The target is human natural killer cell receptor 2B4, Ig-like domain: CQGSADHVVSISGVPLQLQPNSIQTKVDSIAWKKLLPSQNGFHHILKWENGSLPSNTSNDRFSFIVKNLSLLIKAAQQQDSGLYCLEVTSISGKVQTATFQVFVFE

The starting nanobody, numbered sequentially along its chain, is: EVQLVESGGGLVQPGGSLTLSCAASGSISSFPVMAWYRQAPGKKRELVAGINRSKNTIYADSVKGRFTISRDNAKNSVYLQMNSLRAEDTAVYYCAVVSTKREPRYHWGQGTLVTVSS

Modelled complex:
Amino acid sequence: CQGSADHVVSISGVPLQLQPNSIQTKVDSIAWKKLLPSQNGFHHILKWENGSLPSNTSNDRFSFIVKNLSLLIKAAQQQDSGLYCLEVTSISGKVQTATFQVFVFE
Amino acid sequence: EVQLVESGGGLVQPGGSLTLSCAASGSISSFPVMAWYRQAPGKKRELVAGINRSKNTIYADSVKGRFTISRDNAKNSVYLQMNSLRAEDTAVYYCAVVSTKREPRYHWGQGTLVTVSS
């Protein structure tokens, strides 16, 4: 994921919605990812293909809001701090990204 | 509604120090997070430092060890001590309070300009 990140600050126990504001295309699919420094790479949080229900792959603390492509962290925790990236693939195959740097206080 | 007024900006030489102050018109003890952001021309506003009610702090990597955030709830104020200033610290600095009832919501000051130049 490239480009400058939006910086987001919150506290533990509060819902946190990461909402992209620059996506202007007919969406084919999306992936929300988080950088895991221990793995030196991005780990997928969820994927969604247009026309399907959002995948809840491993963690019920996250959900996808289809209307605005947002990642919802239902009750943020300090370990949710880090770098998040949305990748959006359009029906034409063009890929756009949105990046968020998240800081969650205890 | 809360109003925030920053002060203390100005022109300073590299290696110098400044203290920024942010005075609030309402009680800041009700806000869980207070923060300083900065914005250089042509760039996105970025977090510099944050502090919660318990006075736990966070800092951007670029300012760690040089800047210190503090809050004084009795004086309705938040401060940023900036030491060892560099040219890349040149920006408009904004005070923010963040309410977190349903979702994080920011209230911004008007900003104070810091210029680091010889």

All structures and binding effects here are predicted by computer, not measured at the bench.

Q: What happens if the nanobody takes G50→F and R102→N? G50, in CDR2, only grazes target F105, and R102, in CDR3, brushes target V14 and P15.

A: The mutant is predicted to bind far worse, with no reliable placement on the target. Position 50 may lack room for a ring, though the two mutations cannot be separated. The start remains the working design.

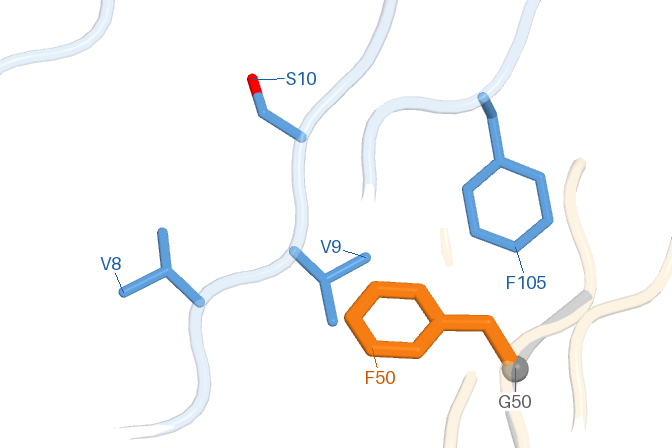
G50→F is overlaid on the working design's pose near target V8, V9, S10 and F105, with the old side chain gray, the new one orange and target residues blue. These views use one predicted model apiece and draw its polar contacts as dashes; the discussion ignores those that don't recur across predictions.

Q: How about a flexible side chain there, G50→M, together with I58→V? I58, also in CDR2, rests against target F103 and F105.

A: This is a large predicted loss, and the binding geometry is uncertain. Methionine may crowd the space glycine leaves free, while valine offers the two rings one carbon less.

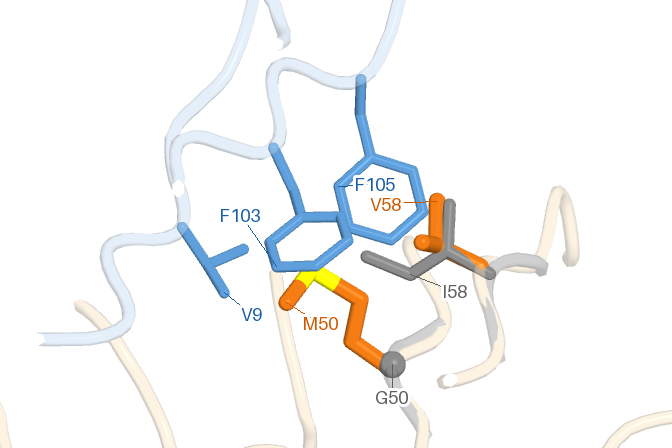
I58→V and G50→M are overlaid on the working design's pose beside target V9, F103 and F105.

Q: Suppose G50→M comes with V98→F instead. V98, in CDR3, lightly touches target V9. How does that pair fare?

A: Predicted binding is much worse, and no dependable complex emerges. I58 is intact here, so shortening it is not required for a loss. Added bulk at either mutated site is a plausible cause.

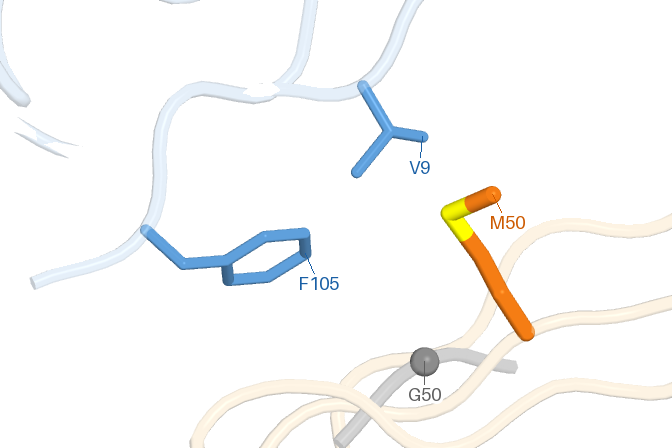
G50→M is shown with target V9 and F105.

Q: What do I58→M and V98→I do? They replace the isoleucine lying on target F103 and F105 and the valine grazing target V9.

A: Predicted binding is about unchanged. M58 covers the same two rings, I98 still only skims target V9, and binder N52 adds a hydrogen bond to the backbone of target E106. Hydrophobic side chains of similar size seem tolerated, but neither mutation is kept.

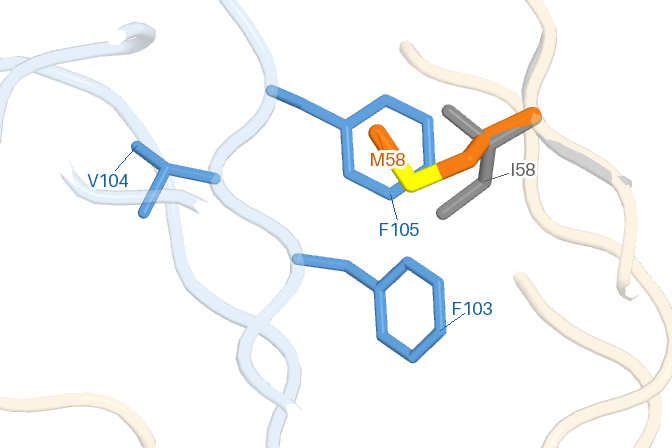
I58→M is shown with target F103, V104 and F105.

Q: Within CDR3, what follows from R102→V and P104→Y? R102 skims target V14 and P15, while P104 sits against target L16.

A: A large loss is predicted, without a trustworthy pose. Proline restricts the backbone as well as supplying a compact contact, so tyrosine could disturb both the loop's shape and its fit.

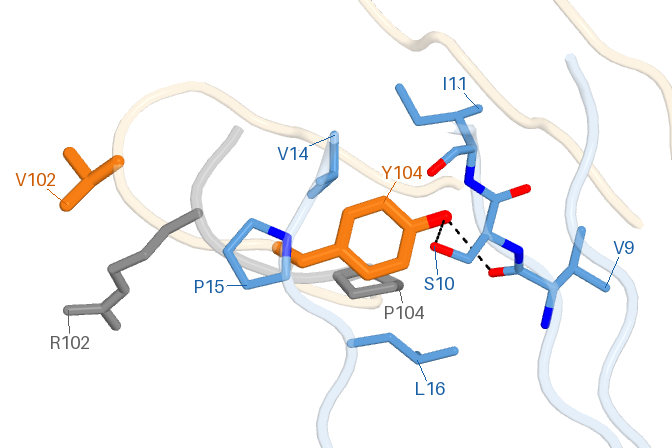
P104→Y and R102→V appear with target V9, S10, I11, V14, P15 and L16.

Q: Binder G50 and N56, both in CDR2, make only glancing contact with target F105. What about G50→Y with N56→L?

A: This mutant is predicted to bind much worse and cannot be placed with confidence. Phenylalanine, methionine and tyrosine at 50 all accompany large losses, which suggests a need for glycine's small size, although none is tested alone.

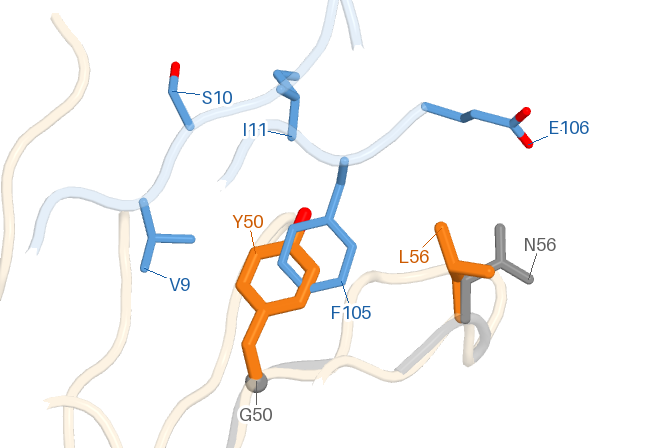
G50→Y and N56→L are overlaid on the working design's pose near target V9, S10, I11, F105 and E106.

Q: What would you expect of N52→F and Y106→R? N52, in CDR2, leans on target F105, and Y106, in CDR3, hydrogen-bonds to the backbone of target V9.

A: The prediction is a large loss, with the pose unresolved. Arginine can donate hydrogen bonds, but its flexible, charged chain may be a poor substitute for a ring beside a hydrophobic strand. F52 may contribute too.

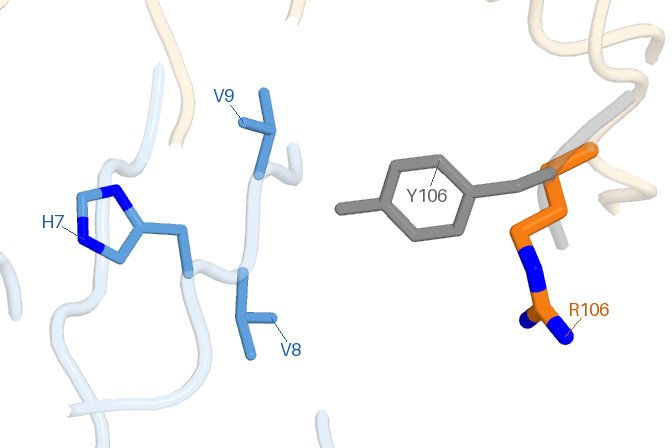
Y106→R is overlaid on the working design's pose alongside target H7, V8 and V9.

Q: How does CDR2 respond to I51→L and I58→A? I51 just reaches target F105, whereas I58 lies against both target F103 and F105.

A: Binding is predicted to be far worse, and no clear arrangement is found. Alanine probably leaves the two rings poorly covered, though the reshaped side chain at 51 could also matter.

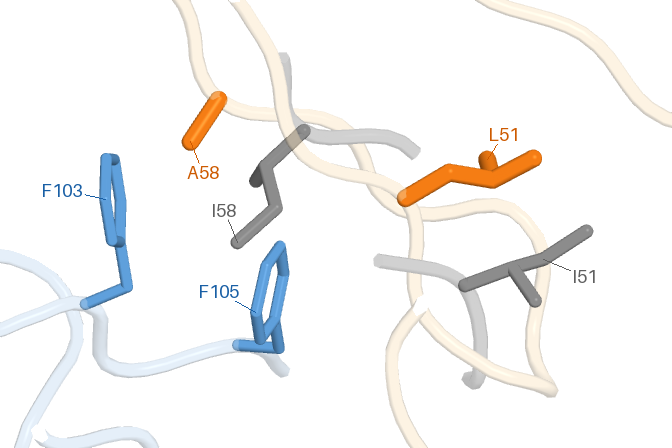
I58→A and I51→L are shown with target F103 and F105.

Q: V33, in CDR1, nestles against target V9 and F105, and T57, in CDR2, brushes that same ring. What comes of V33→T with T57→R?

A: A large predicted loss comes of it, with no reliable contacts to inspect. Threonine has nearly valine's shape but brings a hydroxyl to a greasy patch, where shedding water may be costly. The new arginine is another possible cause.

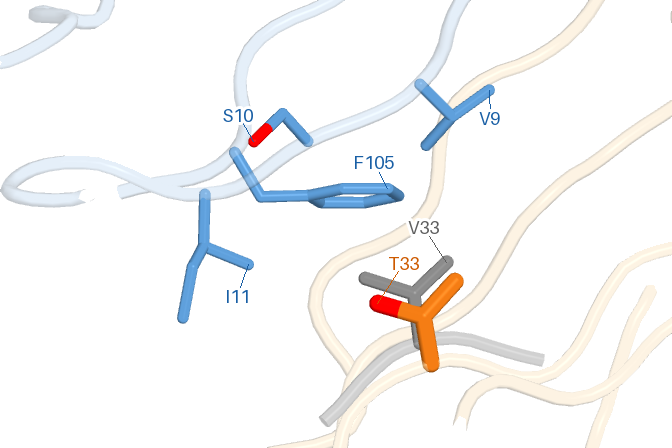
V33→T is overlaid on the working design's pose near target V9, S10, I11 and F105.

Q: What about M34→L with R102→V? M34, in CDR1, has no lasting contact with the target, and R102 skims target V14 and P15.

A: The mutant is predicted to bind better and becomes the working design, carrying both mutations forward. L34 makes no steady contact either, and V102 only grazes target P15. Elsewhere, binder Y37 now presses on target H7, and binder V98 on target V9.

The mutated residues' own contacts do not explain the gain, so a subtle settling of the loops is one possibility. Since V102 is acceptable here, P104→Y looks the likelier cause of the earlier loss involving it.

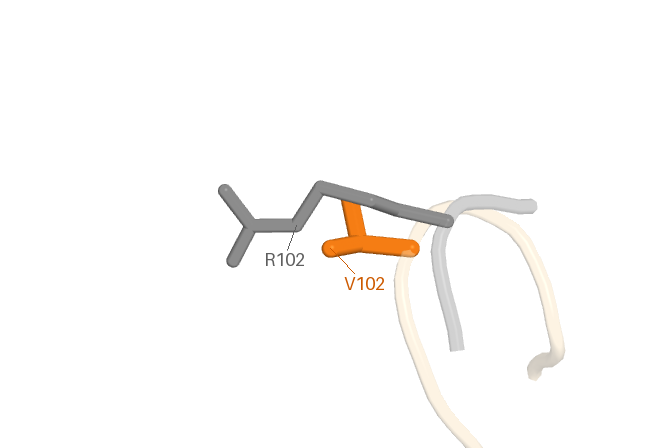
R102→V is shown with no target residue near enough to draw.

Q: From this design, where do I58→P and Y106→N lead? I58 covers target F103 and F105, while Y106 both rests on target V9 and hydrogen-bonds to its backbone.

A: They lead to a large predicted loss and an ill-defined complex. Proline may distort the backbone at 58, and asparagine is probably too short to do either of tyrosine's jobs.

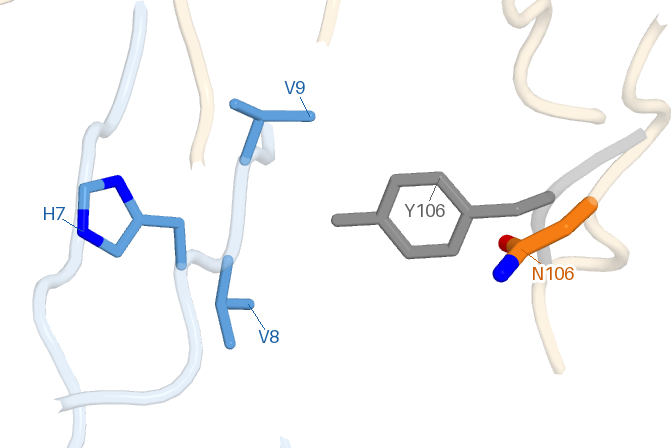
Y106→N is overlaid on the working design's pose beside target H7, V8 and V9.

Q: What is the effect of V33→E and P104→L? V33 contacts target V9 and F105, and P104 contacts target L16.

A: The pair is predicted to bind far worse, with no convincing pose. Burying a carboxylate between hydrophobic side chains is usually expensive, and leucine lacks proline's hold on the backbone. Either could account for the result.

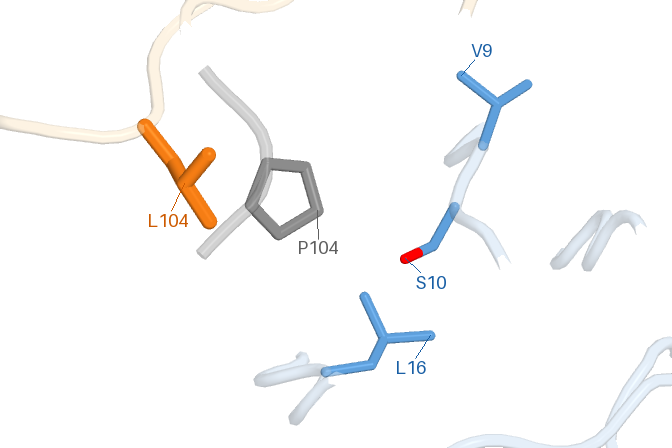
P104→L is overlaid on the working design's pose near target V9, S10 and L16.

Q: And if position 33 stays hydrophobic, with V33→M alongside I51→L? V33 sits on target V9 and F105, a ring that I51 only brushes.

A: Much weaker binding is predicted, and the placement is uncertain. The site may need valine's compact shape as well as its greasiness. However, I51→L also appears in an earlier loss, so it could share the blame.

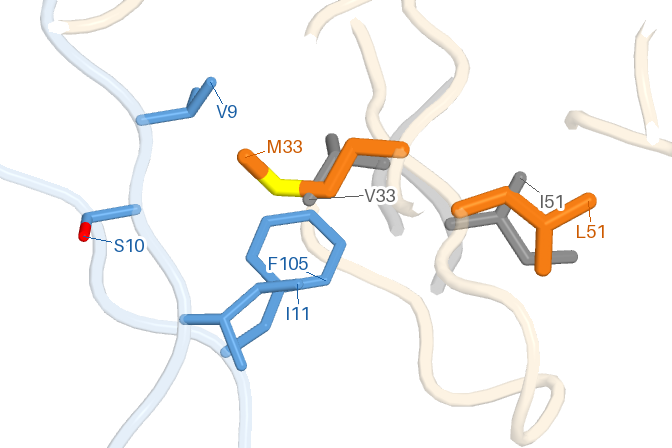
V33→M and I51→L appear with target V9, S10, I11 and F105.

Q: What do you make of P32→D with K101→S? P32, in CDR1, lies against target I11, while K101, in CDR3, has no consistent target contact.

A: This is a large predicted gain, and both mutations join the working design. D32 keeps the contact with target I11, and S101 lightly touches target V14, P15 and L16. Binder V102 gains a backbone-to-backbone hydrogen bond with target P15, binder N52 bonds to the backbone of target E106, and binder T100 rests on target I11. Binder Y37 loses its packing against target H7.

CDR3 may now lie more snugly along the target's loop, where backbone groups can pair. The mutations also make the binder more negative and remove a proline's constraint, and neither can be credited alone.

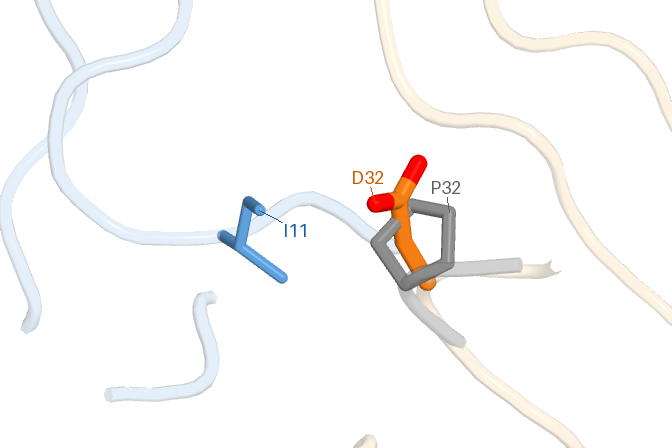
P32→D is shown beside target I11.

Q: How do D32→N and I58→Y compare with that design? D32 touches target I11, and I58 lies across target F103 and F105.

A: The mutant is predicted to bind much worse, and its position on the target is unclear. Tyrosine may be too bulky where isoleucine and methionine fit. Losing the charge at 32 could matter as well.

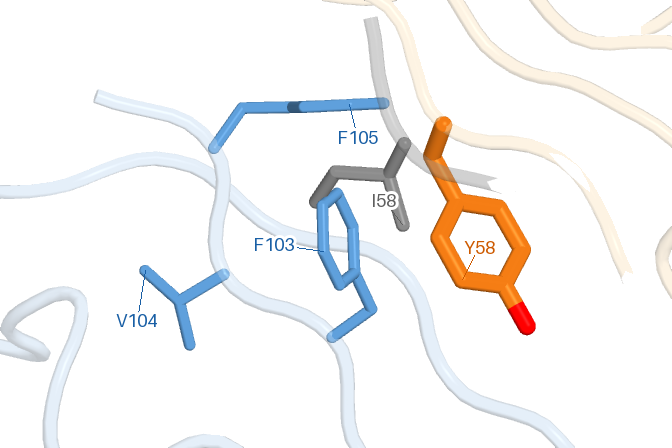
I58→Y is shown with target F103, V104 and F105.

Q: Binder N56 now rests against target E106, while binder Y106 holds target V9 through packing and a hydrogen bond to its backbone. What happens with N56→I and Y106→R?

A: Predicted binding falls sharply, leaving no dependable pose. Every mutant that replaces this tyrosine fares badly, suggesting that its ring and hydroxyl suit the strand. Isoleucine at 56 also removes a polar neighbour of the target's glutamate.

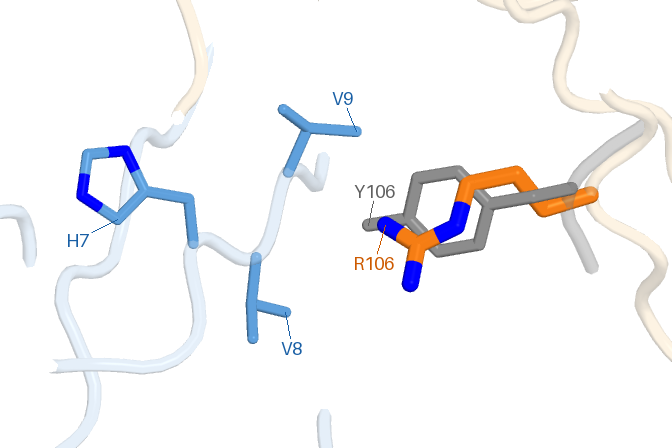
Y106→R is overlaid on the working design's pose next to target H7, V8 and V9.

Q: What about N52→F with E103→P? N52 leans on target F105 and bonds to the backbone of target E106. E103, in CDR3, grazes target Q17 and Q19.

A: A large loss is predicted, and the nanobody sits differently. F52 now meets target H7, V9, Q101 and F103, while P103 has no steady partner. Phenylalanine cannot make asparagine's side-chain hydrogen bond, and proline may bend CDR3, so either could undermine the original arrangement.

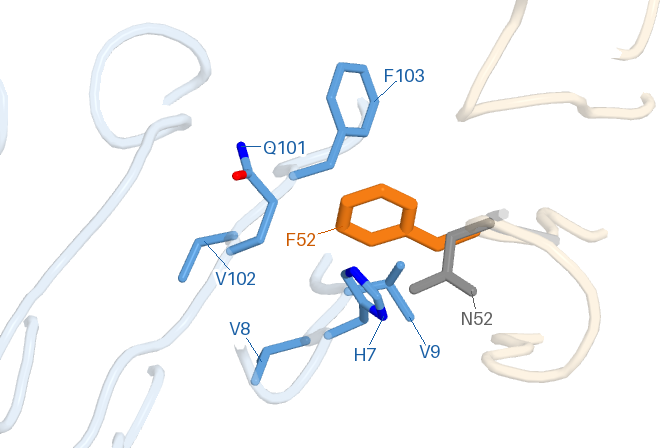
N52→F is shown near target H7, V9, Q101 and F103, with the working design overlaid on the mutant's pose.

Q: How would N52→I and T57→W fare? N52 engages target F105 and the backbone of target E106, and T57 only skims the F105 ring.

A: They are predicted to bind far worse, also in an altered pose. I52 lies against target V9, S10 and I11, and W57 finds no lasting contact. Both hydrophobic replacements at 52 accompany losses, consistent with a preference for a small polar residue there.

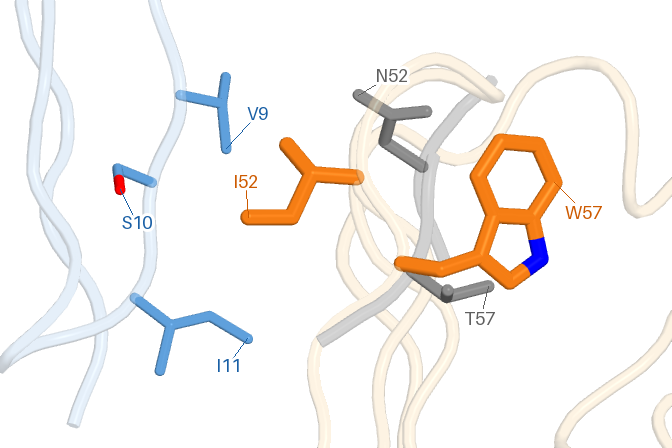
N52→I and T57→W are shown with target V9, S10 and I11, with the working design overlaid on the mutant's pose.

Q: What results from I58→F and E103→K? I58 sits on target F103 and F105, and binder E103 brushes target Q17 and Q19.

A: The mutant is predicted to bind worse and is not kept. F58 still contacts both rings, and K103 gains a hydrogen bond to target Q19, so the contacts alone do not explain the loss. A rigid ring may fit less comfortably at 58, or the charge reversal may be unfavourable.

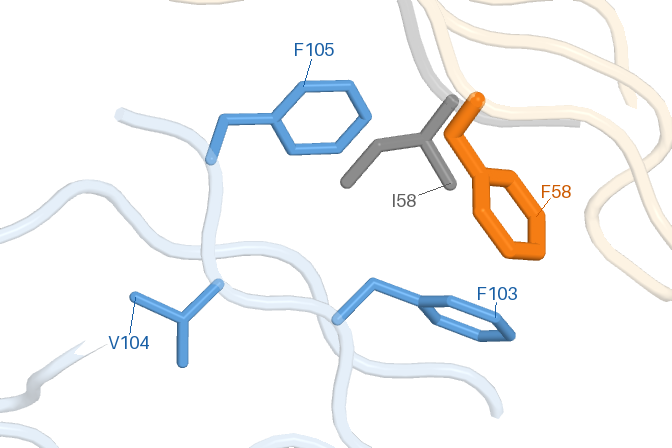
I58→F is shown with target F103, V104 and F105.

The best design overall carries P32→D, M34→L, K101→S and R102→V. It has a confidently modelled interface and is predicted to bind far better than the start.

Its sequence is: EVQLVESGGGLVQPGGSLTLSCAASGSISSFDVLAWYRQAPGKKRELVAGINRSKNTIYADSVKGRFTISRDNAKNSVYLQMNSLRAEDTAVYYCAVVSTSVEPRYHWGQGTLVTVSS

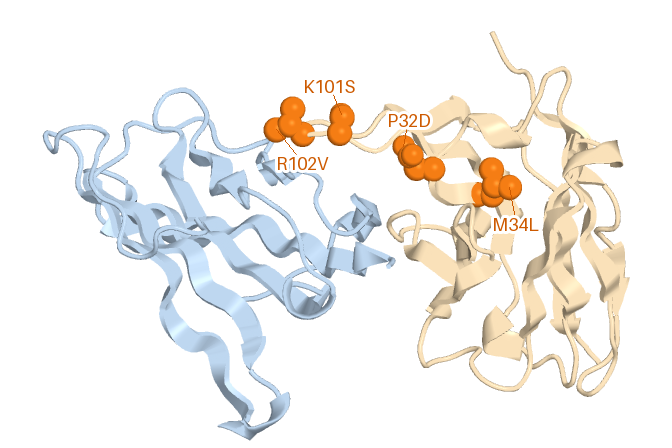
The whole final complex shows the target in pale blue and the binder in pale orange, with side chains that differ from the start as orange spheres.

The predictions favour a binder that covers the target's hydrophobic strand residues V9, F103 and F105 with modestly sized side chains: valine at binder position 33, leucine at 47, isoleucine or methionine at 58, and valine or isoleucine at 98. Around that patch, binder Y106 and N52 hydrogen-bond to the backbones of target V9 and E106, respectively. The framework contributes too, though no mutant tests it. Binder Y37, E46 and L47 engage target H7, while binder K44 bonds to the backbone of target S4 and forms a salt bridge with target D6.

In CDR3, the favoured design sets T100 against target S10 and I11, P104 against target L16, and the backbone of V102 in hydrogen bonds with target P15 and Q17. The predicted gains come in pairs, L34 with V102 and D32 with S101, each trading a long, positive CDR3 side chain for a small neutral one.

Because every mutant changes two positions, the cautions are inferences. The predictions favour keeping G50, P104 and Y106 in the binder, and avoiding polar or longer side chains at 33, hydrophobic ones at 52, and shorter, aromatic or proline residues at 58.